# Fitting a helical minibinder to the strands of NapD

The site on NapD, the periplasmic nitrate reductase chaperone from Verrucomicrobiaceae, posed a mixed chemical problem. Its β-strands displayed hydrophobic side chains among serines, threonines and aspartates, so a binder had to cover the greasy patches without stranding the polar groups beside them.

Target sequence: MPISGLVITLAEDCRLAQEAVTALAARPEIMMGARQQRWLPVAVDGRDQTHSREVHDWIGLQPGVTFVDVTSVSFEIDSPLSAEVGHT

Starting binder: MSEKKDEEEFSEEMERFKREFKKEFMKELEKEARKGGKGLTRRELFQILIILFLSLKIEFARRKGFDPDSEEFRIVRRLFREAFREFFREFFQ

Structure prediction before any mutation:
């Protein structure tokens, strides 16, 4: 399950920007950091790479989003304990 | 043109950024440990690390006066990706 980090550029139109923030906040896959001016830091926790790409594309389709900068490496980070517990 | 000098300035600020990020991330880890670590998984810690890193990248861009709509923010993208890979390797390898 990949995790990606994005820097979102919000529109200058305050209404559109707020609508984008509200829309992103409604998605359980998305963790938002503190907005600074028109920049919004976001982490996306996707089911798989296809789902992550779909979320990234959906973000870019929001009218209040003018640019999506995918910065971080996207890959799954699992606990080793979940792999071996109770199998034998 | 002073392109080479600008690259040297970015490199110095990038090293400051790396030190500052390490300090802030360790503070967040200690704060979470003091709260009793209620259900934070490795994935949740990684999300926090990503958000912190991106927030500091934004602060760097803001201090440099980069325009959100400009190509200037993208010029430093490679440097931040390299820095992120270094931090990921340090904390999650």

The 93-residue binder met this surface with its second and third helices and the loop between them. Every structure and every change in binding described here was computed, and none was measured in the lab. Each trial made one or two swaps in the running best, initially the starting binder.

## 1. Phe66 to Asn

When introduced into the binder, Phe66 to Asn was predicted to impair binding, and it was dropped. In the loop, Phe66 had only grazed the target's Trp39, whereas Asn packed against it. However, the binder's Lys57 lost its hydrogen bond to the target's Thr71, so the cost may have been indirect.

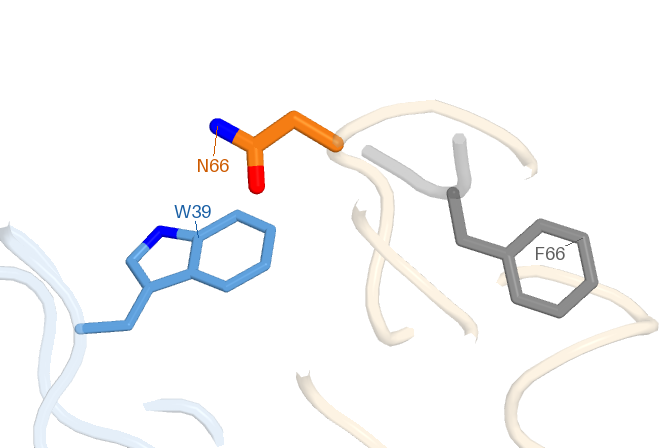
Phe66 to Asn beside the target's Trp39, with the old side chain in gray, the new one in orange and target residues in blue. These views use one predicted model apiece and draw its polar contacts as dashes; some don't hold up in repeat predictions, and the text doesn't count them.

## 2. Pro68 to Ile

Predicted affinity for the Pro68 to Ile variant stayed about the same. The loop proline had rested on the target's Trp39, and the larger Ile also reached the target's Val7 and Asp69. The wider contact brought no evident benefit, and Pro stayed.

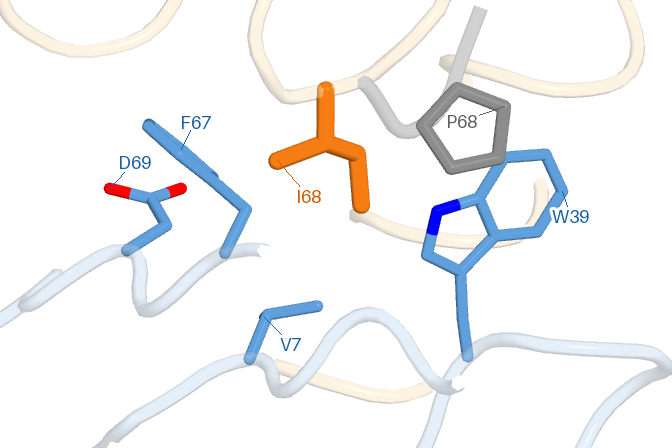
Pro68 to Ile with the target's Val7, Trp39, Phe67 and Asp69.

## 3. Arg81 to Ala

Following Arg81 to Ala, modelled affinity was maintained. From the third helix, Arg81 had hydrogen-bonded to the backbone of the target's Val70, while Ala made no lasting contact. That bond appeared dispensable, but with nothing gained the swap was not kept.

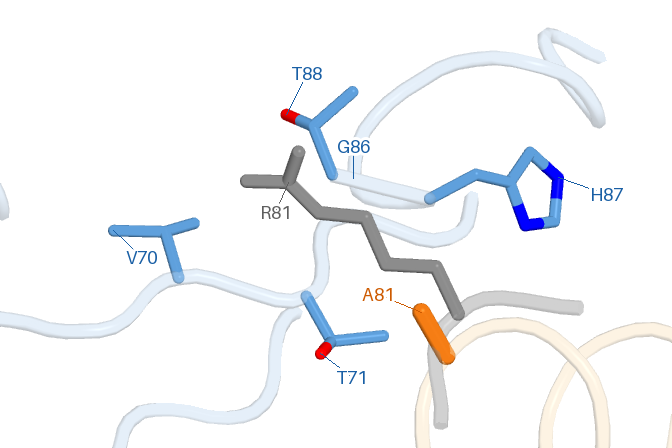
Arg81 to Ala near the target's Val70 and Thr71.

## 4. Ala61 to Leu and Arg62 to Lys

Ala61 to Leu with Arg62 to Lys gave a predicted better binder, which became the running best. Both sat late in the second helix, against the target's Trp39. Leu kept that contact with a larger hydrophobic side chain. Lys preserved arginine's hydrogen bond to the target's Gln36 and added packing on Gln36 and Gln37. Fuller coverage of this patch plausibly helped, though neither swap was tested alone.

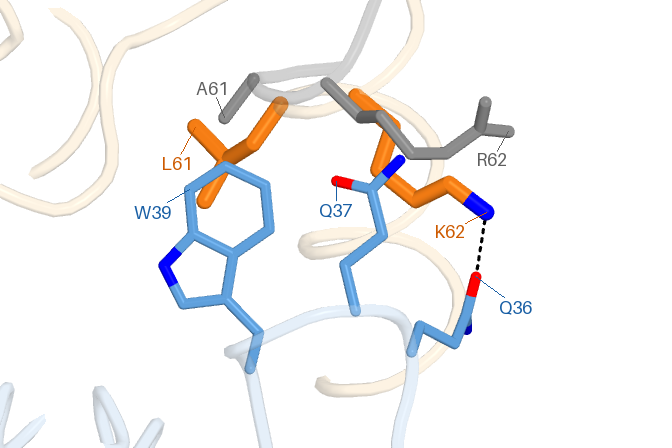
Ala61 to Leu and Arg62 to Lys with the target's Gln36, Gln37 and Trp39.

## 5. Gln47 to Ala and Phe92 to Asn

Introducing Gln47 to Ala and Phe92 to Asn had little effect on predicted binding, and neither was kept. In the second helix, Gln47 had packed on the target's Ile3 and Met31, and Ala retained only Met31. Near the binder's C-terminus, Asn gave up Phe92's faint contact with the target's Leu81. Both losses seemed tolerable.

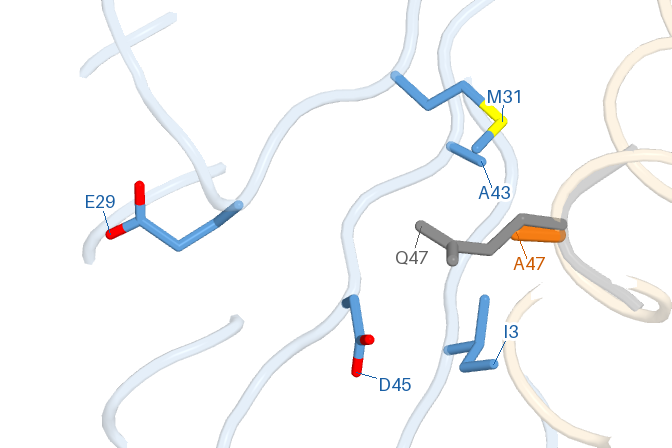
Gln47 to Ala near the target's Ile3, Met31 and Asp45.

## 6. Phe80 to Tyr

Predicted affinity for the Phe80 to Tyr variant fell sharply, and it was discarded. This third-helix Phe had just brushed the target's Thr71, and Tyr made no stable contact. So small a contact change did not explain the drop. The added hydroxyl may have disturbed the binder's own packing.

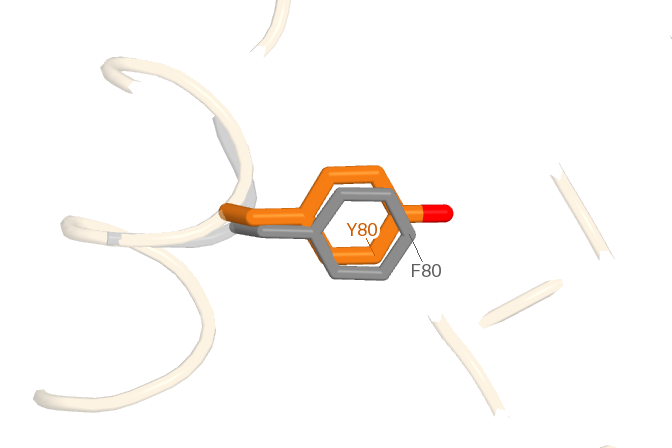
Phe80 to Tyr, with no target residue close enough to be drawn.

## 7. Gln47 to Lys and Lys57 to Val

After Gln47 to Lys and Lys57 to Val, computed affinity decreased, and the pair was dropped. Lys47 kept glutamine's packing and added a salt bridge to the target's Asp45. In the second helix, Lys57 had packed on the target's Val7, formed a salt bridge with its Asp69 and hydrogen-bonded to its Thr71. The short, uncharged Val did none of this, making it the likelier cause.

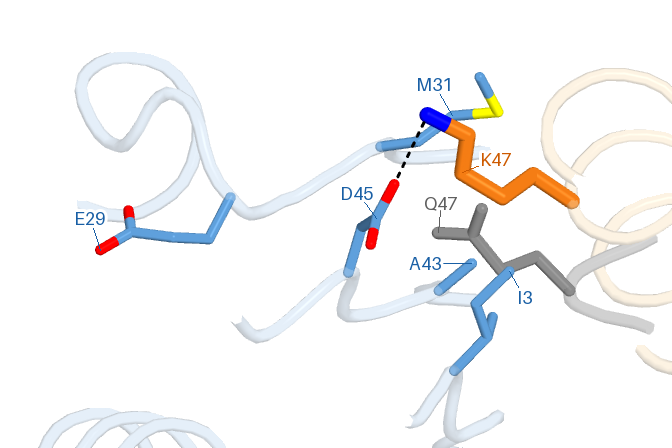
Gln47 to Lys near the target's Ile3, Met31 and Asp45.

## 8. Arg42 to Asp and Ile58 to Val

Arg42 to Asp with Ile58 to Val made a predicted poorer binder than the running best, which stood. Arg42, early in the second helix, had hydrogen-bonded to the backbone of the target's Ile77 and Ser79, whereas Asp scarcely reached Ile77. Val58, one carbon smaller than Ile, kept the target's Val7, Gln36 and Trp39 but lost its Pro41. Either loss could have been responsible.

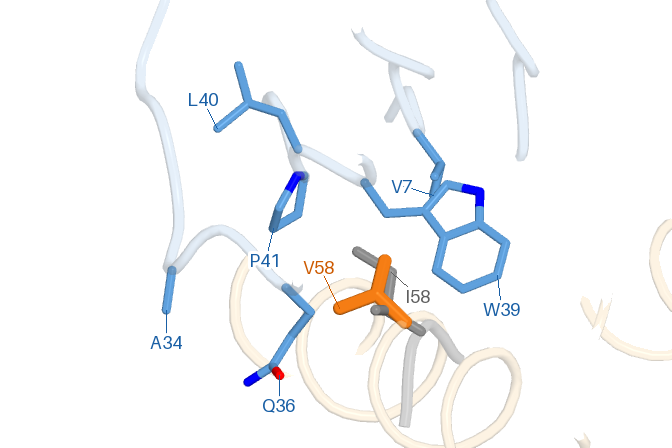
Ile58 to Val among the target's Val7, Gln36, Trp39 and Pro41.

## 9. Gln47 to Glu

Introducing Gln47 to Glu impaired predicted binding, so Gln stayed. Glu kept contact with the target's Met31, lost its Ile3 and placed a negative charge near its Asp45. Ala had also lost Ile3 without evident cost, so charge repulsion was the more plausible explanation.

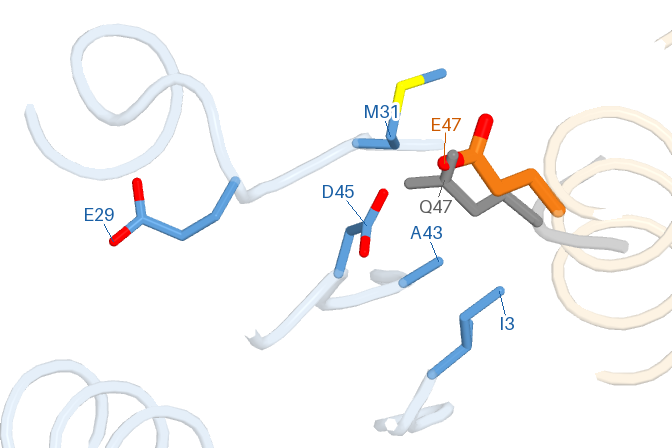
Gln47 to Glu near the target's Ile3, Met31 and Asp45.

## 10. Ile48 to Val and Leu54 to Ile

Predicted affinity for the variant carrying Ile48 to Val and Leu54 to Ile went down, and it was set aside. Position 48 made no lasting target contact with either residue. Midway along the second helix, Ile54 packed on the target's Gly5, Leu6, Val7, Pro41 and Thr71, as Leu had. The binder's Ile51 lost the target's Met31, hinting at a shifted fit, but the contacts offered no clear cause.

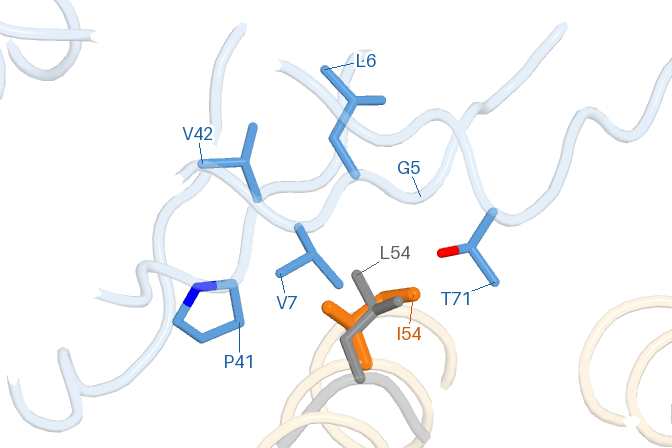
Leu54 to Ile among the target's Gly5, Leu6, Val7, Pro41 and Thr71.

## 11. Leu54 to Ala and Ser55 to Thr

With Leu54 to Ala and Ser55 to Thr, modelled affinity increased, and both entered the running best. Ala kept only the target's Pro41 from leucine's broad footprint, while Thr55, like Ser, skimmed the target's Gln36 and Pro41. Elsewhere, the binder's Gln47 gained a hydrogen bond to the target's Asp45, and its Ile50 and Phe53 reached the target's Ala43 and Thr71, respectively, although some contacts toward the target's Met1 and Ile77 were lost. Less bulk may have let the helix settle differently on the strands, but the two swaps were not separated.

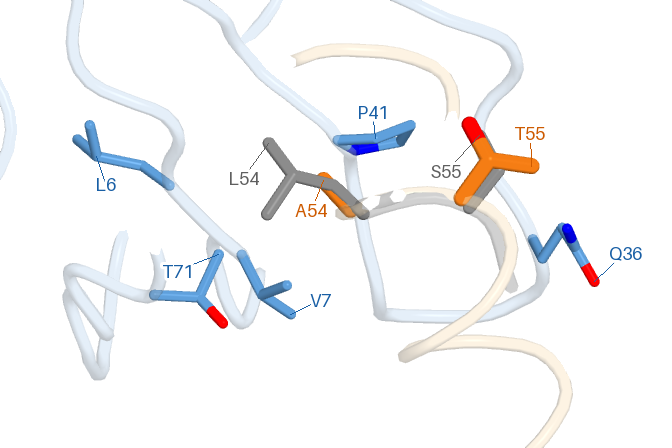
Leu54 to Ala and Ser55 to Thr with the target's Leu6, Val7, Gln36, Pro41 and Thr71.

## 12. Ala54 to Thr and Phe73 to Arg

Ala54 to Thr with Phe73 to Arg was predicted to be on par with the running best and was not kept. Thr54 touched the target's Val7 as well as Pro41. In the third helix, Arg73 preserved phenylalanine's packing on the target's Trp39 and Phe67 and added a hydrogen bond to its Thr9. Lost packing by the binder's Arg77 and Arg81 may have offset these additions.

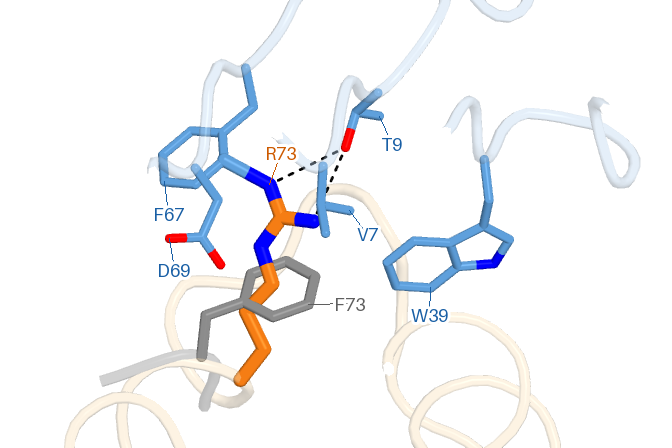
Phe73 to Arg with the target's Thr9, Trp39 and Phe67.

## 13. Asp69 to Thr

When introduced into the binder's loop, Asp69 to Thr severely impaired predicted binding and was rejected. The Asp had formed a salt bridge with the target's Arg38. Thr instead packed on the target's Val7, Phe67 and Asp69 and hydrogen-bonded to its Thr9, while the binder's Lys57 lost its hydrogen bond to the target's Thr71. The charge pair may have held the loop in a position that suited the neighboring interface.

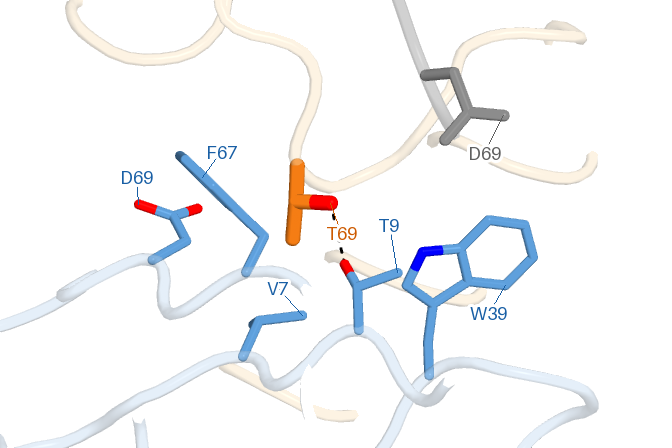
The binder's Asp69 to Thr with the target's Val7, Thr9, Phe67 and Asp69.

## 14. Lys57 to Leu and Asp69 to Tyr

Predicted affinity for the Lys57 to Leu and Asp69 to Tyr variant dropped steeply, and neither swap was kept. Leu57 merely packed on the target's Thr71, without lysine's hydrogen bond or its salt bridge to the target's Asp69. The binder's Tyr69 traded the bridge to the target's Arg38 for packing on its Phe67. Packing apparently could not replace these charge pairs, though each swap's share was unknown.

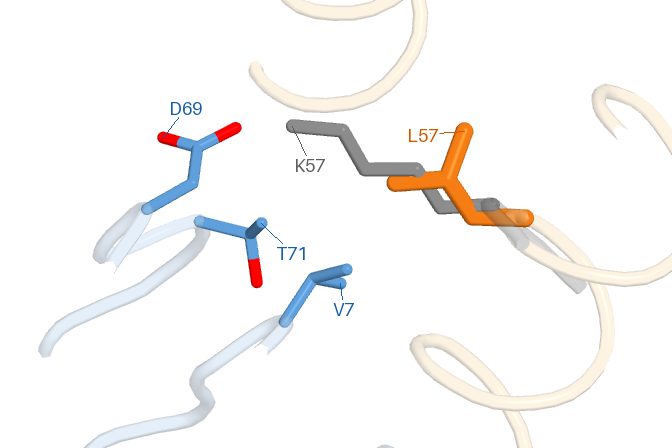
Lys57 to Leu with the target's Val7, Asp69 and Thr71.

## 15. Phe66 to Tyr

Following Phe66 to Tyr, computed affinity decreased greatly, and Phe was retained. Both rings only grazed the target's Trp39. Yet the binder's Pro68 left that tryptophan, and its Lys57 again lost the hydrogen bond to the target's Thr71. Together with the Asn result, this suggested that a fully nonpolar residue here supported the loop's arrangement.

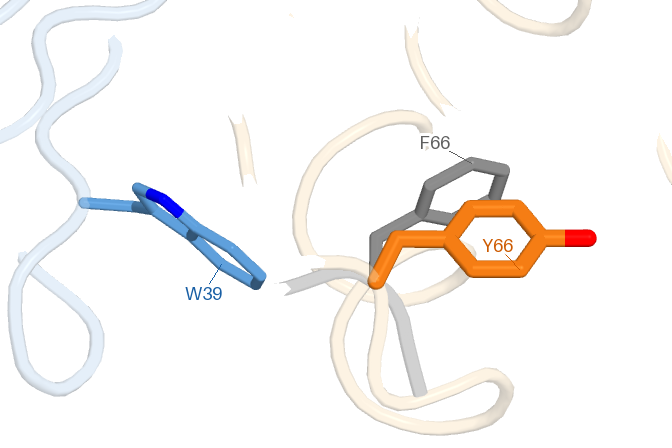
Phe66 to Tyr beside the target's Trp39.

## 16. Ile50 to Ser

Ile50 to Ser yielded a predicted better binder and became the running best. From the second helix, Ile had packed on the target's Ser4, Ala43 and Ser72. Ser touched these only lightly, along with the target's Ile3, Gly5 and Ser74, and the binder's Gln47 regained packing on the target's Ile3. A small polar residue probably suited this serine-rich patch better than a bulky hydrophobic one, although Ser50 made no steady hydrogen bond to the target.

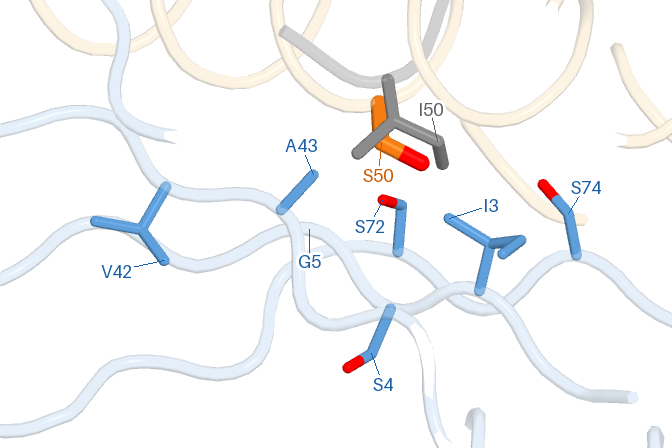
Ile50 to Ser among the target's Ile3, Ser4, Gly5, Ala43, Ser72 and Ser74.

## 17. Gln47 to Lys

Introduced alone, Gln47 to Lys had little effect on predicted binding, so Gln remained. Lys kept the packing on the target's Ile3 and Met31 and replaced the hydrogen bond to its Asp45 with a salt bridge, apparently an even trade. Though made in a later background, this result supported Lys57 to Val as the costly swap in trial 7.

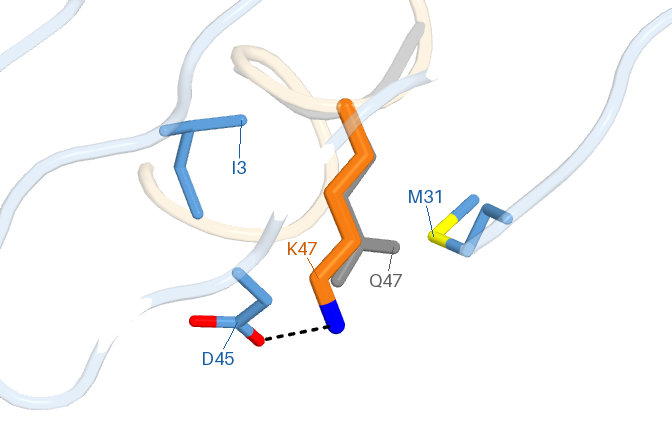
Gln47 to Lys with the target's Ile3, Met31 and Asp45.

## 18. Glu7 to Leu and Arg63 to Asn

Predicted affinity for the Glu7 to Leu and Arg63 to Asn variant was essentially unchanged, and neither swap was kept. These positions, in the first and second helices respectively, made no lasting target contact before or after, consistent with the neutral outcome.

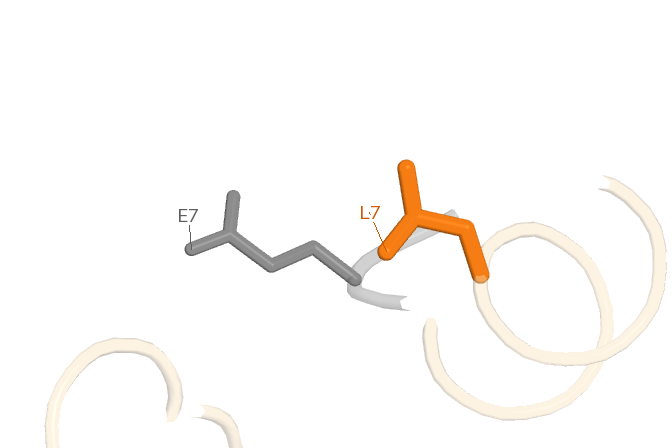
Glu7 to Leu, with no target residue close enough to be drawn.

## The best design and what NapD favored

The best design came from trial 16 and carried Ile50 to Ser, Leu54 to Ala, Ser55 to Thr, Ala61 to Leu and Arg62 to Lys. It was predicted to bind far better than the starting binder, with a confidently modelled interface.

Final binder: MSEKKDEEEFSEEMERFKREFKKEFMKELEKEARKGGKGLTRRELFQILSILFATLKIEFLKRKGFDPDSEEFRIVRRLFREAFREFFREFFQ

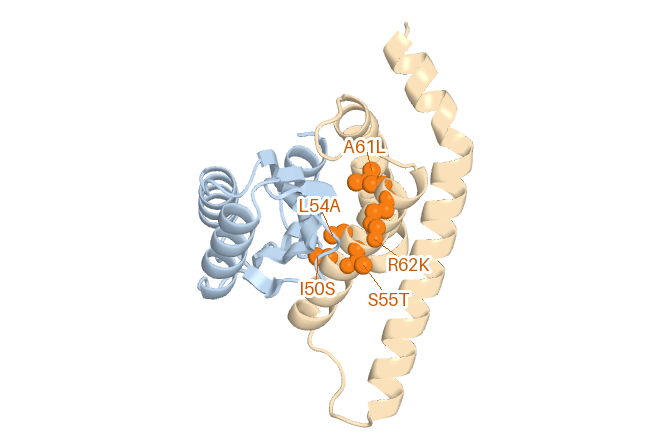
The final complex, with the target in pale blue, the binder in pale orange and side chains that differ from the start as orange spheres.

The predictions favored a second helix with small side chains at 50 and 54, facing the strands around the target's Gly5, flanked by larger hydrophobic ones. The binder's Phe46 covered the target's Ile3, Ser74 and Phe75, and its Ile51 covered Val42 and Ala43. Its Ile58, Leu61, Lys62 and Phe73 surrounded the target's Trp39. Only the preference at 50 was isolated, as the gains involving 54, 55, 61 and 62 came in pairs.

The predictions also favored keeping two charged anchors: the binder's Lys57 against the target's Asp69 and Thr71, and the binder's Asp69 against the target's Arg38. Every variant that lost the Lys57 hydrogen bond was predicted to bind worse. Binder position 47, beside the target's Asp45, accepted neutral or positive side chains but disfavored an acid.

Finally, the predictions argued against polar replacements for the binder's Phe66 and Phe80, even a single added hydroxyl, although both lay at the margin of the interface. Extra contacts alone were a poor guide, and were best not bought at the expense of the charged anchors.